Substitutions in a minibinder against an SMI1/KNR4 family protein

The surface that the binder covered on its target, an SMI1/KNR4 family protein from Pseudomonadota, was made up of loops, strands and helices. A glycine-rich loop offered backbone groups for hydrogen bonding beside a nonpolar patch of leucine, proline and isoleucine. A tryptophan on a helix lay toward one end of the site, and an arginine and a glutamate toward the other. Nothing described here was measured, and all structures and effects on binding are computed predictions.

Target sequence: MTESADRLGTSHDGWRAAEPASDDQIEKLLRIYPELPADYVSLLRISNGGEGELNLAPQWLQLYDASLVADLASQESAKWHPGFIFFASNGGLETIAFDTRGTKPWPIVMIDPIAGPDSAVVIAPCFASFIDAIGVPYDESTR

Starting binder sequence: DREDLFERLKEILKRLYDAAKKFDRSFAASGGGDNEDFRKIRRQMQEQFLQLMEYIAKAEGTPDEAVTESLIREAEEVLEKFEEIIEEFLSR

The predicted pose of the binder on its target:
């Protein structure tokens, strides 16, 4: 699990790594979301955010840093999307989230933040599968 | 009319969202790659979008037409700029 994240700690073709999150940043995030997947937290400890290719729709990933994930949780608009933890985007306005409404492991969804929860489309069954697609070019031949 | 202002804000958000999707497709079609100006434009769009969402959410309970009109003007300027950039990209 954590070994899969290690490749994302250094920039390379397809992935722009960020500085690691501090222990304080992780602690603050876990006070808000104590059940975040361990491999997601491990990724933030290696790269607190990042940007690159994604071998899933939407084909590009902008991983939010821990502070942004925490800030979004405190915003008034968060009540439009109960049960979702926004943790990434396509580098623009398409949003990627944990869907926490059911049992763990939480699926990873793409969601239209204007249209809300009914717009959610599963793009990976869990974060463990999702992290394998980060920094990997989208391959239409396998779709 | 306050209801009219909310509908205009929702239309602006949808146009921004649609523009971002067009931009993403154009970027992928052009071969992509590390482009600092492109990332700056996307960050600006994202910041404006999140601000508009939060403003709408707050205003649903405490309307102030002057603040809403000011945000509409700012959003329209940002949107026009992004649409111009996208049109330039598509004309290549």
């Amino acid at each position: 699990m954590t070994e899969s994240a290690d490749r994302l700690g250094t920039s390379h073709d397809g992935w722009r790594a960020a500085e690691p999150a501090s222990d304080d940043q992780i602690e603050k995030l876990l006070r808000i979301y104590p059940e975040l997947p361990a491999d997601y937290v491990s990724l933030l400890r290696i790269s607190n955010g990042g940007e690159g290719e994604l071998n899933l729709a939407p084909q590009w990933l902008q991983l939010y840093d821990a502070s942004l994930v925490a800030d979004l949780a405190s915003q008034e608009s968060a009540k439009w999307h109960p049960g979702f933890i926004f943790f990434a985007s396509n580098g623009g306005l398409e949003t990627i989230a944990f869907d926490t409404r059911g049992t763990k492991p939480w699926p990873i969804v793409m969601i239209d933040p204007i249209a809300g929860p009914d717009s959610a489309v599963v793009i990976a069954p869990c974060f463990a599968s999702f992290i394998d697609a980060i920094g990997v070019p989208y391959d239409e031949s396998t779709r | 009319d306050r209801e009219d202002l909310f509908e205009r804000l929702k239309e602006i958000l949808k146009r921004l969202y649609d523009a971002a999707k067009k931009f993403d497709r154009s970027f992928a079609a052009s071969g992509g790659g590390d482009n600092e100006d492109f990332r700056k434009i996307r960050r600006q769009m994202q910041e404006q979008f999140l601000q508009l969402m939060e403003y709408i959410a707050k205003a649903e309970g405490t309307p102030d037409e002057a603040v809403t009109e000011s945000l509409i003007r700012e959003a329209e300027e940002v949107l026009e700029k992004f649409e111009e950039i996208i049109e330039e990209f598509l004309s290549r």

The starting design was a helical minibinder of 92 residues. Its second helix supplied most of the interface, with further contacts from the first helix and the loop between them. Each round applied one or two substitutions to the best design so far and was judged against that design.

Round 1 tested F49R on the binder's second helix, where the phenylalanine lay against target L93, P113 and I114. Predicted affinity was essentially unchanged, and the starting design was retained. The arginine stayed in contact with target L93 and formed hydrogen bonds to target T95 and the G92 backbone. These polar contacts may have offset the loss of nonpolar packing.

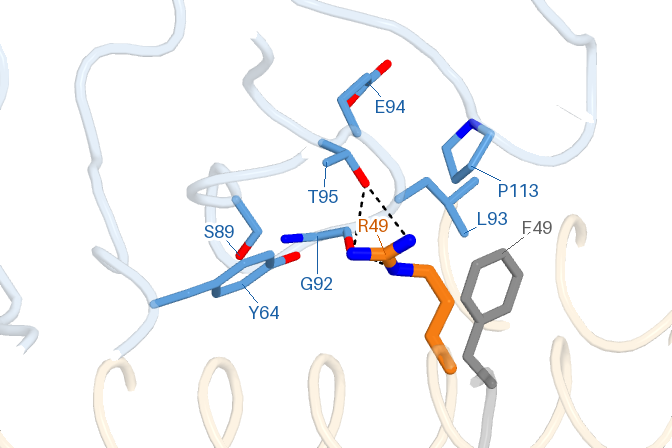
F49R is shown among target residues including G92, L93, T95 and P113, with the old side chain in gray, the new one in orange and the target's residues in blue. These views use one predicted model apiece and draw its polar contacts as dashes; the text follows the consensus of the predictions, so the two can differ.

Round 2 combined L16R and R39H. Binder L16, on the first helix, only grazed target L93, while binder R39, on the second, rested against target E51 near the like charge of target R16. The variant was less likely to bind, by the model, and was set aside. It could not be placed reliably on the target, so no contacts were available to explain the decline or assign it to either substitution.

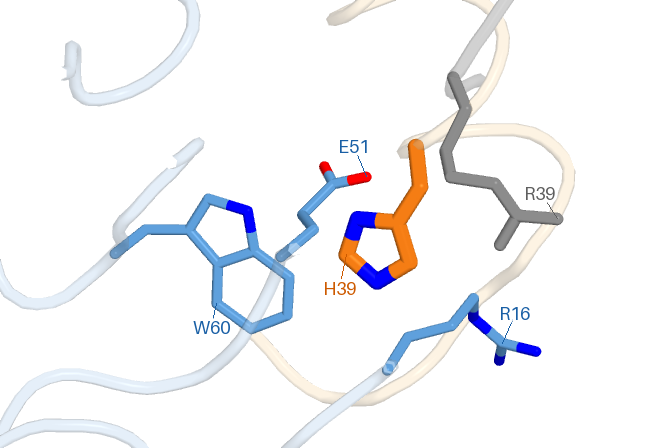
R39H is shown with target R16, E51 and W60.

Round 3 introduced G33L in the binder loop between the first two helices, where the glycine had no lasting contact with the target. Predicted affinity rose sharply, and this became the best design so far. The leucine made no lasting contact either, but the interface changed elsewhere. Binder K21 gained a salt bridge to target D112, and binder F23 settled against target G92 and L93. Binder R42 stopped packing against target G91, and binder Q46 lost its hydrogen bond to target S89. The benefit was presumably indirect: leucine allows fewer backbone conformations than glycine, and a more restricted loop may have seated the first helix better.

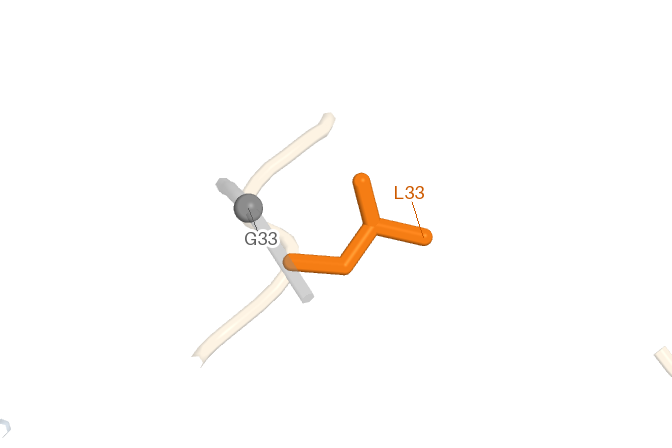
G33L is shown with the old binder overlaid on the new pose and no target residue near enough to draw.

In round 4, Y17E replaced a first-helix tyrosine that touched target I114. By the model, the variant was about as likely to bind as the G33L design, which was kept. The glutamate still reached target I114 but sat near the negative charge of target D112, and binder F27 gained contact with target G92. Binder K21 lost its salt bridges to target E94 and D112, which suggests that those bridges were not essential.

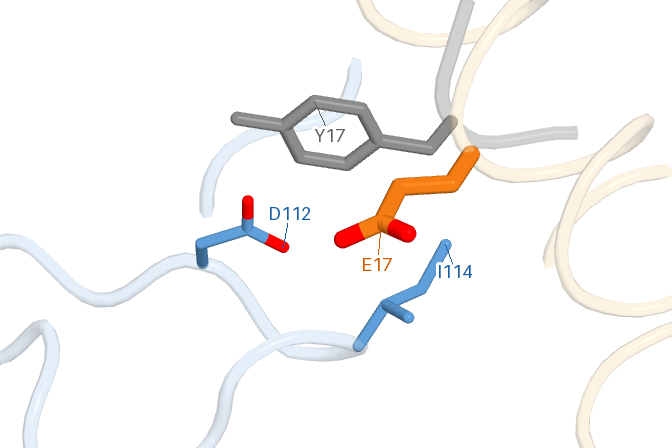
Y17E appears beside target D112 and I114.

Round 5 made F82Y on the third helix, at a phenylalanine that leaned on target L93. The result was expected to be a weaker binder and was not kept. The tyrosine had no persistent target contact, and the binder also lost the K21 salt bridges and the contact of its F23 with target G92. The added hydroxyl was probably hard to accommodate in nonpolar surroundings.

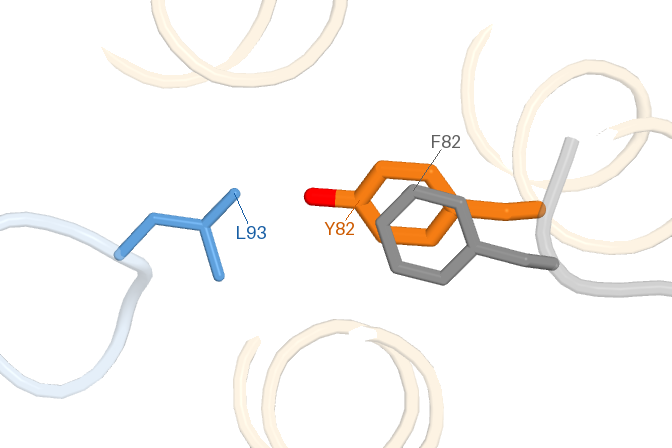
F82Y is shown next to target L93.

Round 6 tested A57K, toward the end of the second helix, where the alanine fitted against target E76, S77 and W80. Predicted affinity fell steeply, and alanine was retained. The lysine touched the same residues as well as target K79, but the binder shifted and its L16 lost contact with target I114. A long side chain likely had too little room where the helix approached the target so closely.

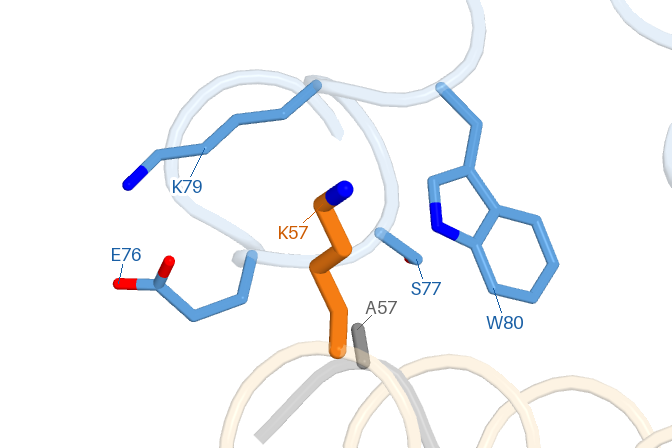
A57K is shown with target E76, S77, K79 and W80.

In round 7, D34T replaced a loop aspartate that formed a salt bridge with target R16, touched target W60 and lay near the like charge of target E51. The variant was much less likely to bind, by the model, and was discarded. Threonine held no stable contact with the target, and binder F23 came away from target L93. The charge pair with target R16 may therefore have anchored the binder loop and helped position the adjoining helix.

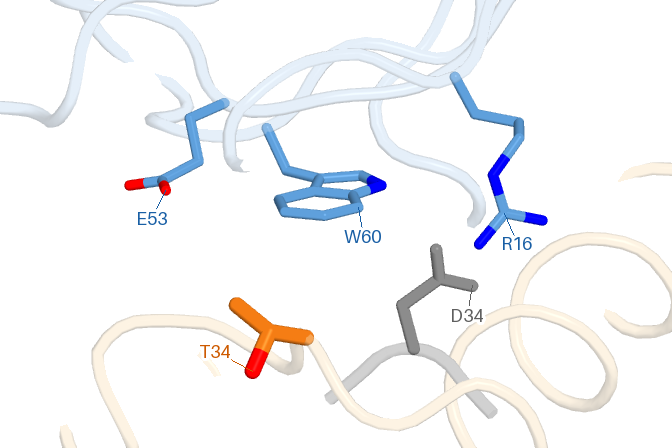
D34T appears with target R16, E53 and W60.

Round 8 paired Q46M with E54D on the second helix. Binder Q46 was hydrogen bonded to target Q62 and the backbone of G91 and G92. Binder E54 lay along target Q75 and E76 and bonded to the backbone of target E76 and S77. Predicted affinity fell, and neither substitution was kept. The aspartate preserved the backbone bonds but packed only against target Q75, while the methionine exchanged hydrogen bonds for contact with target Y64 and L68. The missing glutamine bonds were a plausible cause, although the two effects were not separated.

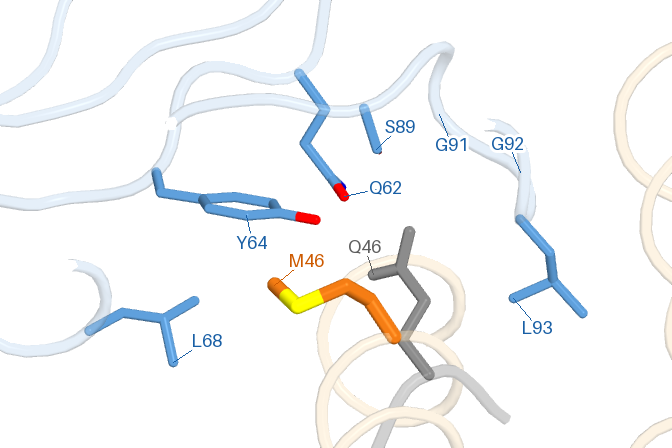
Q46M is shown among target residues including Q62, Y64, L68, G91 and G92.

Round 9 combined R42Y and F49Q, also on the second helix. Binder R42 formed a salt bridge with target E51 and a hydrogen bond to the target G91 backbone, and binder F49 covered target L93, P113 and I114. This design was expected to be a much weaker binder and was dropped. It adopted a different pose, with the tyrosine on the nonpolar patch and bonded to the backbone of target L93 and E94, and the glutamine touching only target L93. Removing a charge pair and a nonpolar contact together may have undermined the earlier placement.

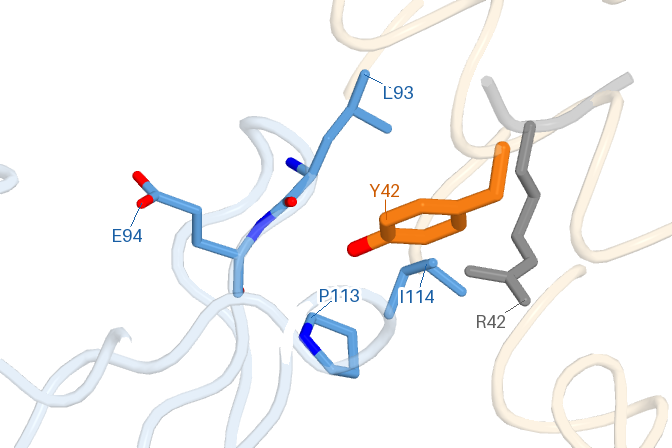
R42Y is shown with target L93, E94, P113 and I114, with the old binder overlaid on the new pose.

Round 10 tested L16W at a first-helix leucine that, in the G33L design, rested on target I114. A large fall in predicted affinity followed, and leucine stayed. The tryptophan contacted target L93 instead, as did binder Y17, while binder F23 left target G92 and the binder's K21 salt bridges were lost. The bulky ring probably disturbed the seating of the first helix.

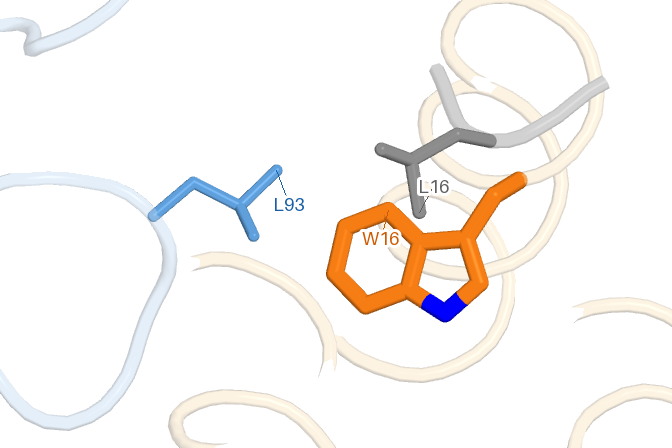
L16W is shown beside target L93, with the old binder superimposed on the new pose.

Round 11 made L16Y, replacing the same leucine next to target I114. By the model, this variant was far less likely to bind, and it was not carried forward. Tyrosine also turned to target L93, with the same losses at binder K21 and F23. New contacts, including a hydrogen bond from binder Y17 to target D112, did not compensate. The two aromatic variants suggested that this position suited the smaller, aliphatic leucine.

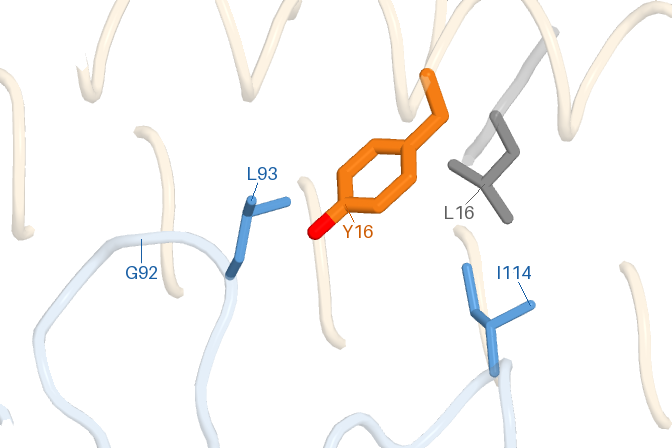
L16Y appears with target G92, L93 and I114.

In round 12, Q46L replaced the glutamine that bonded to target Q62 and the backbone of G91 and G92. The design was expected to be a weaker binder, so glutamine was retained. Leucine touched only target Y64, and the salt bridge from binder D34 to target R16 was lost, as was the bond from binder R42 to target G91. Like the methionine variant, this pointed to a need for hydrogen bonding at binder position 46 that nonpolar packing could not meet.

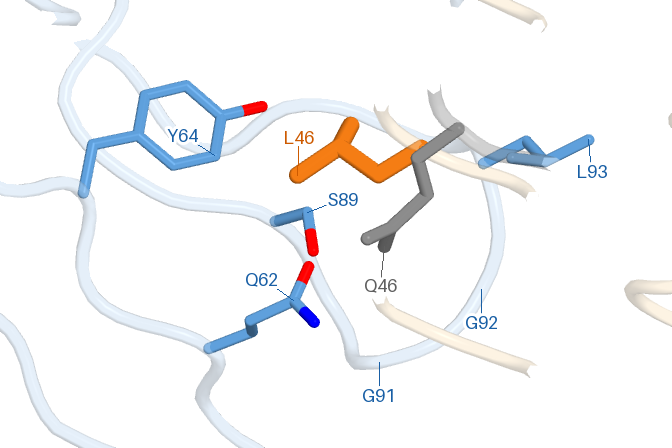
Q46L is shown among target residues including Q62, Y64, S89, G91 and G92.

Round 13 combined A20I on the first helix with F49W on the second. Both original residues touched target L93, and binder F49 also reached target P113 and I114. Predicted affinity fell markedly, and the pair was rejected. The tryptophan kept the same partners and the isoleucine added target G92, but binder L16 parted from target I114 and binder F23 from target G92. Two enlarged side chains may have crowded the patch, though neither was tested alone.

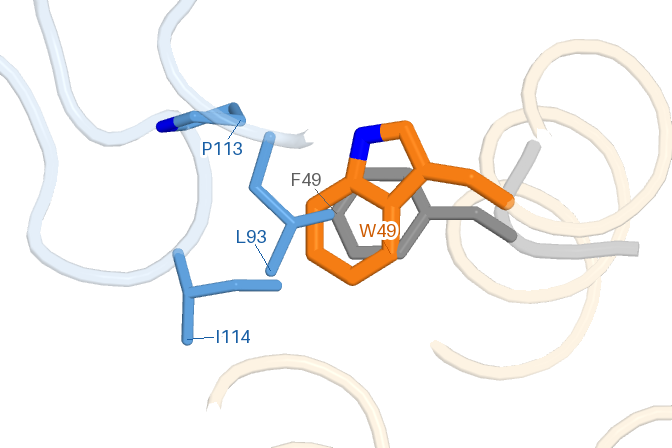
F49W is shown against target L93, P113 and I114.

Round 14 joined F27H to A57K. Binder F27, on the first helix, lay on target G91, and binder A57 met target E76, S77 and W80. The model made this variant much less likely to bind, and it was set aside. The pose shifted, with the histidine hydrogen bonded to target Q59 and the lysine left without a consistent partner. Since A57K alone had caused a steep predicted decline, it could have accounted for this one, and the effect of F27H remained unknown.

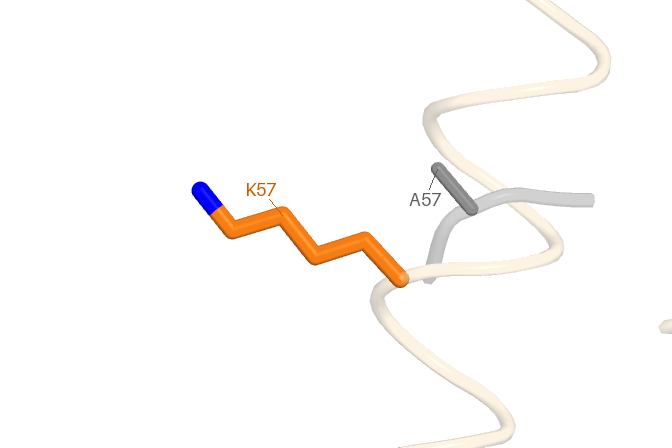
A57K is shown with the old binder overlaid on the new pose and no target residue within drawing distance.

Round 15 combined K14M and L50Y. Binder K14, on the first helix, had no regular target contact, and binder L50, on the second, touched target L72. Predicted affinity rose, and both substitutions joined G33L in the best design so far. The tyrosine kept contact with target L72, reached target F86 and formed hydrogen bonds to target Y64 and T95, whereas the methionine did not engage the target. Binder D24 also gained a bond to the target E94 backbone, and binder Q46 regained its bond to target S89 while losing that to target G91. Tyrosine appeared to suit a site offering both nonpolar surface and hydroxyl partners, but its contribution was not isolated from that of K14M.

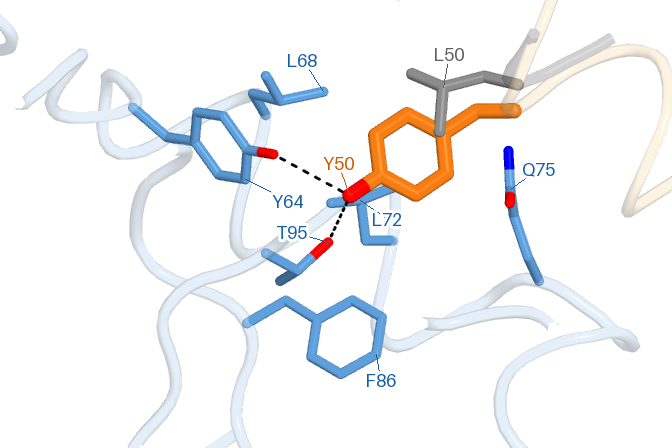
L50Y is shown among target residues including Y64, L72, F86 and T95.

Round 16 tested D24Q with L33F. Binder D24, on the first helix, touched target L93 and bonded to the backbone of target L93 and E94, despite the nearby negative charge of E94. Binder L33, in the loop, had no lasting target contact. The variant was expected to be a weaker binder and was not adopted. The glutamine touched target E94 without the backbone bonds, binder K21 lost its salt bridge to that residue, and the phenylalanine found no steady partner. The aspartate's bonds may have outweighed its charge repulsion, although an effect of L33F on the loop could not be excluded.

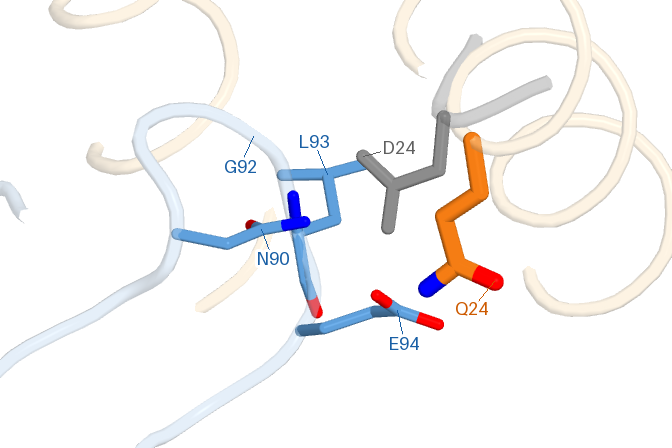
D24Q appears with target N90, G92, L93 and E94.

The best design overall came from round 15 and carried K14M, G33L and L50Y. It was expected to be a much stronger binder than the starting design, and its interface was predicted with confidence.

Final binder sequence: DREDLFERLKEILMRLYDAAKKFDRSFAASGGLDNEDFRKIRRQMQEQFYQLMEYIAKAEGTPDEAVTESLIREAEEVLEKFEEIIEEFLSR

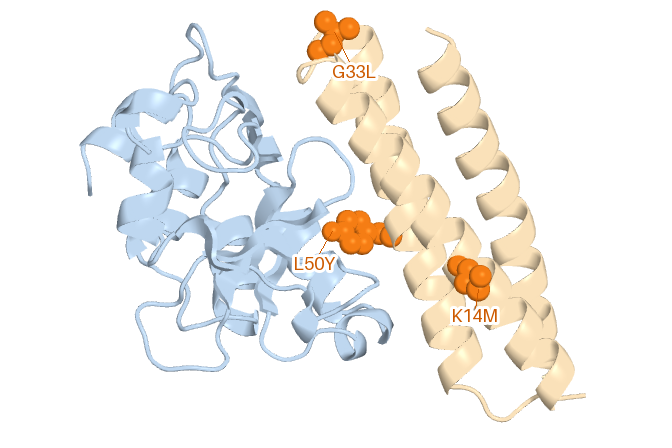
The whole final complex is shown with the target in pale blue, the binder in pale orange and the side chains that differ from the start as orange spheres.

Taken together, the predictions favored covering target L93, P113 and I114 with closely fitted nonpolar side chains, supplied by binder L16, A20, F23, F49 and F82. Arginine at binder position 49 and glutamate at 17 were tolerated without benefit. Around that patch, the favored binder residues were polar: Q46 bonded to target Q62 and S89, D24 to the target loop backbone, and D34 and R42 paired with target R16 and E51, respectively. The predictions also favored a small residue at binder position 57 against target W80, leucine over glycine at loop position 33, and a tyrosine at 50 reaching target Y64 and T95. The evidence for binder positions 20, 24, 42 and 50 came only from paired substitutions, and position 23 was never varied. The binder changes to avoid, by the model, were aromatic rings at 16, lysine at 57, a hydroxyl on the ring at 82, nonpolar residues at 46, loss of the acidic side chain at 34, and enlarging 20 and 49 together.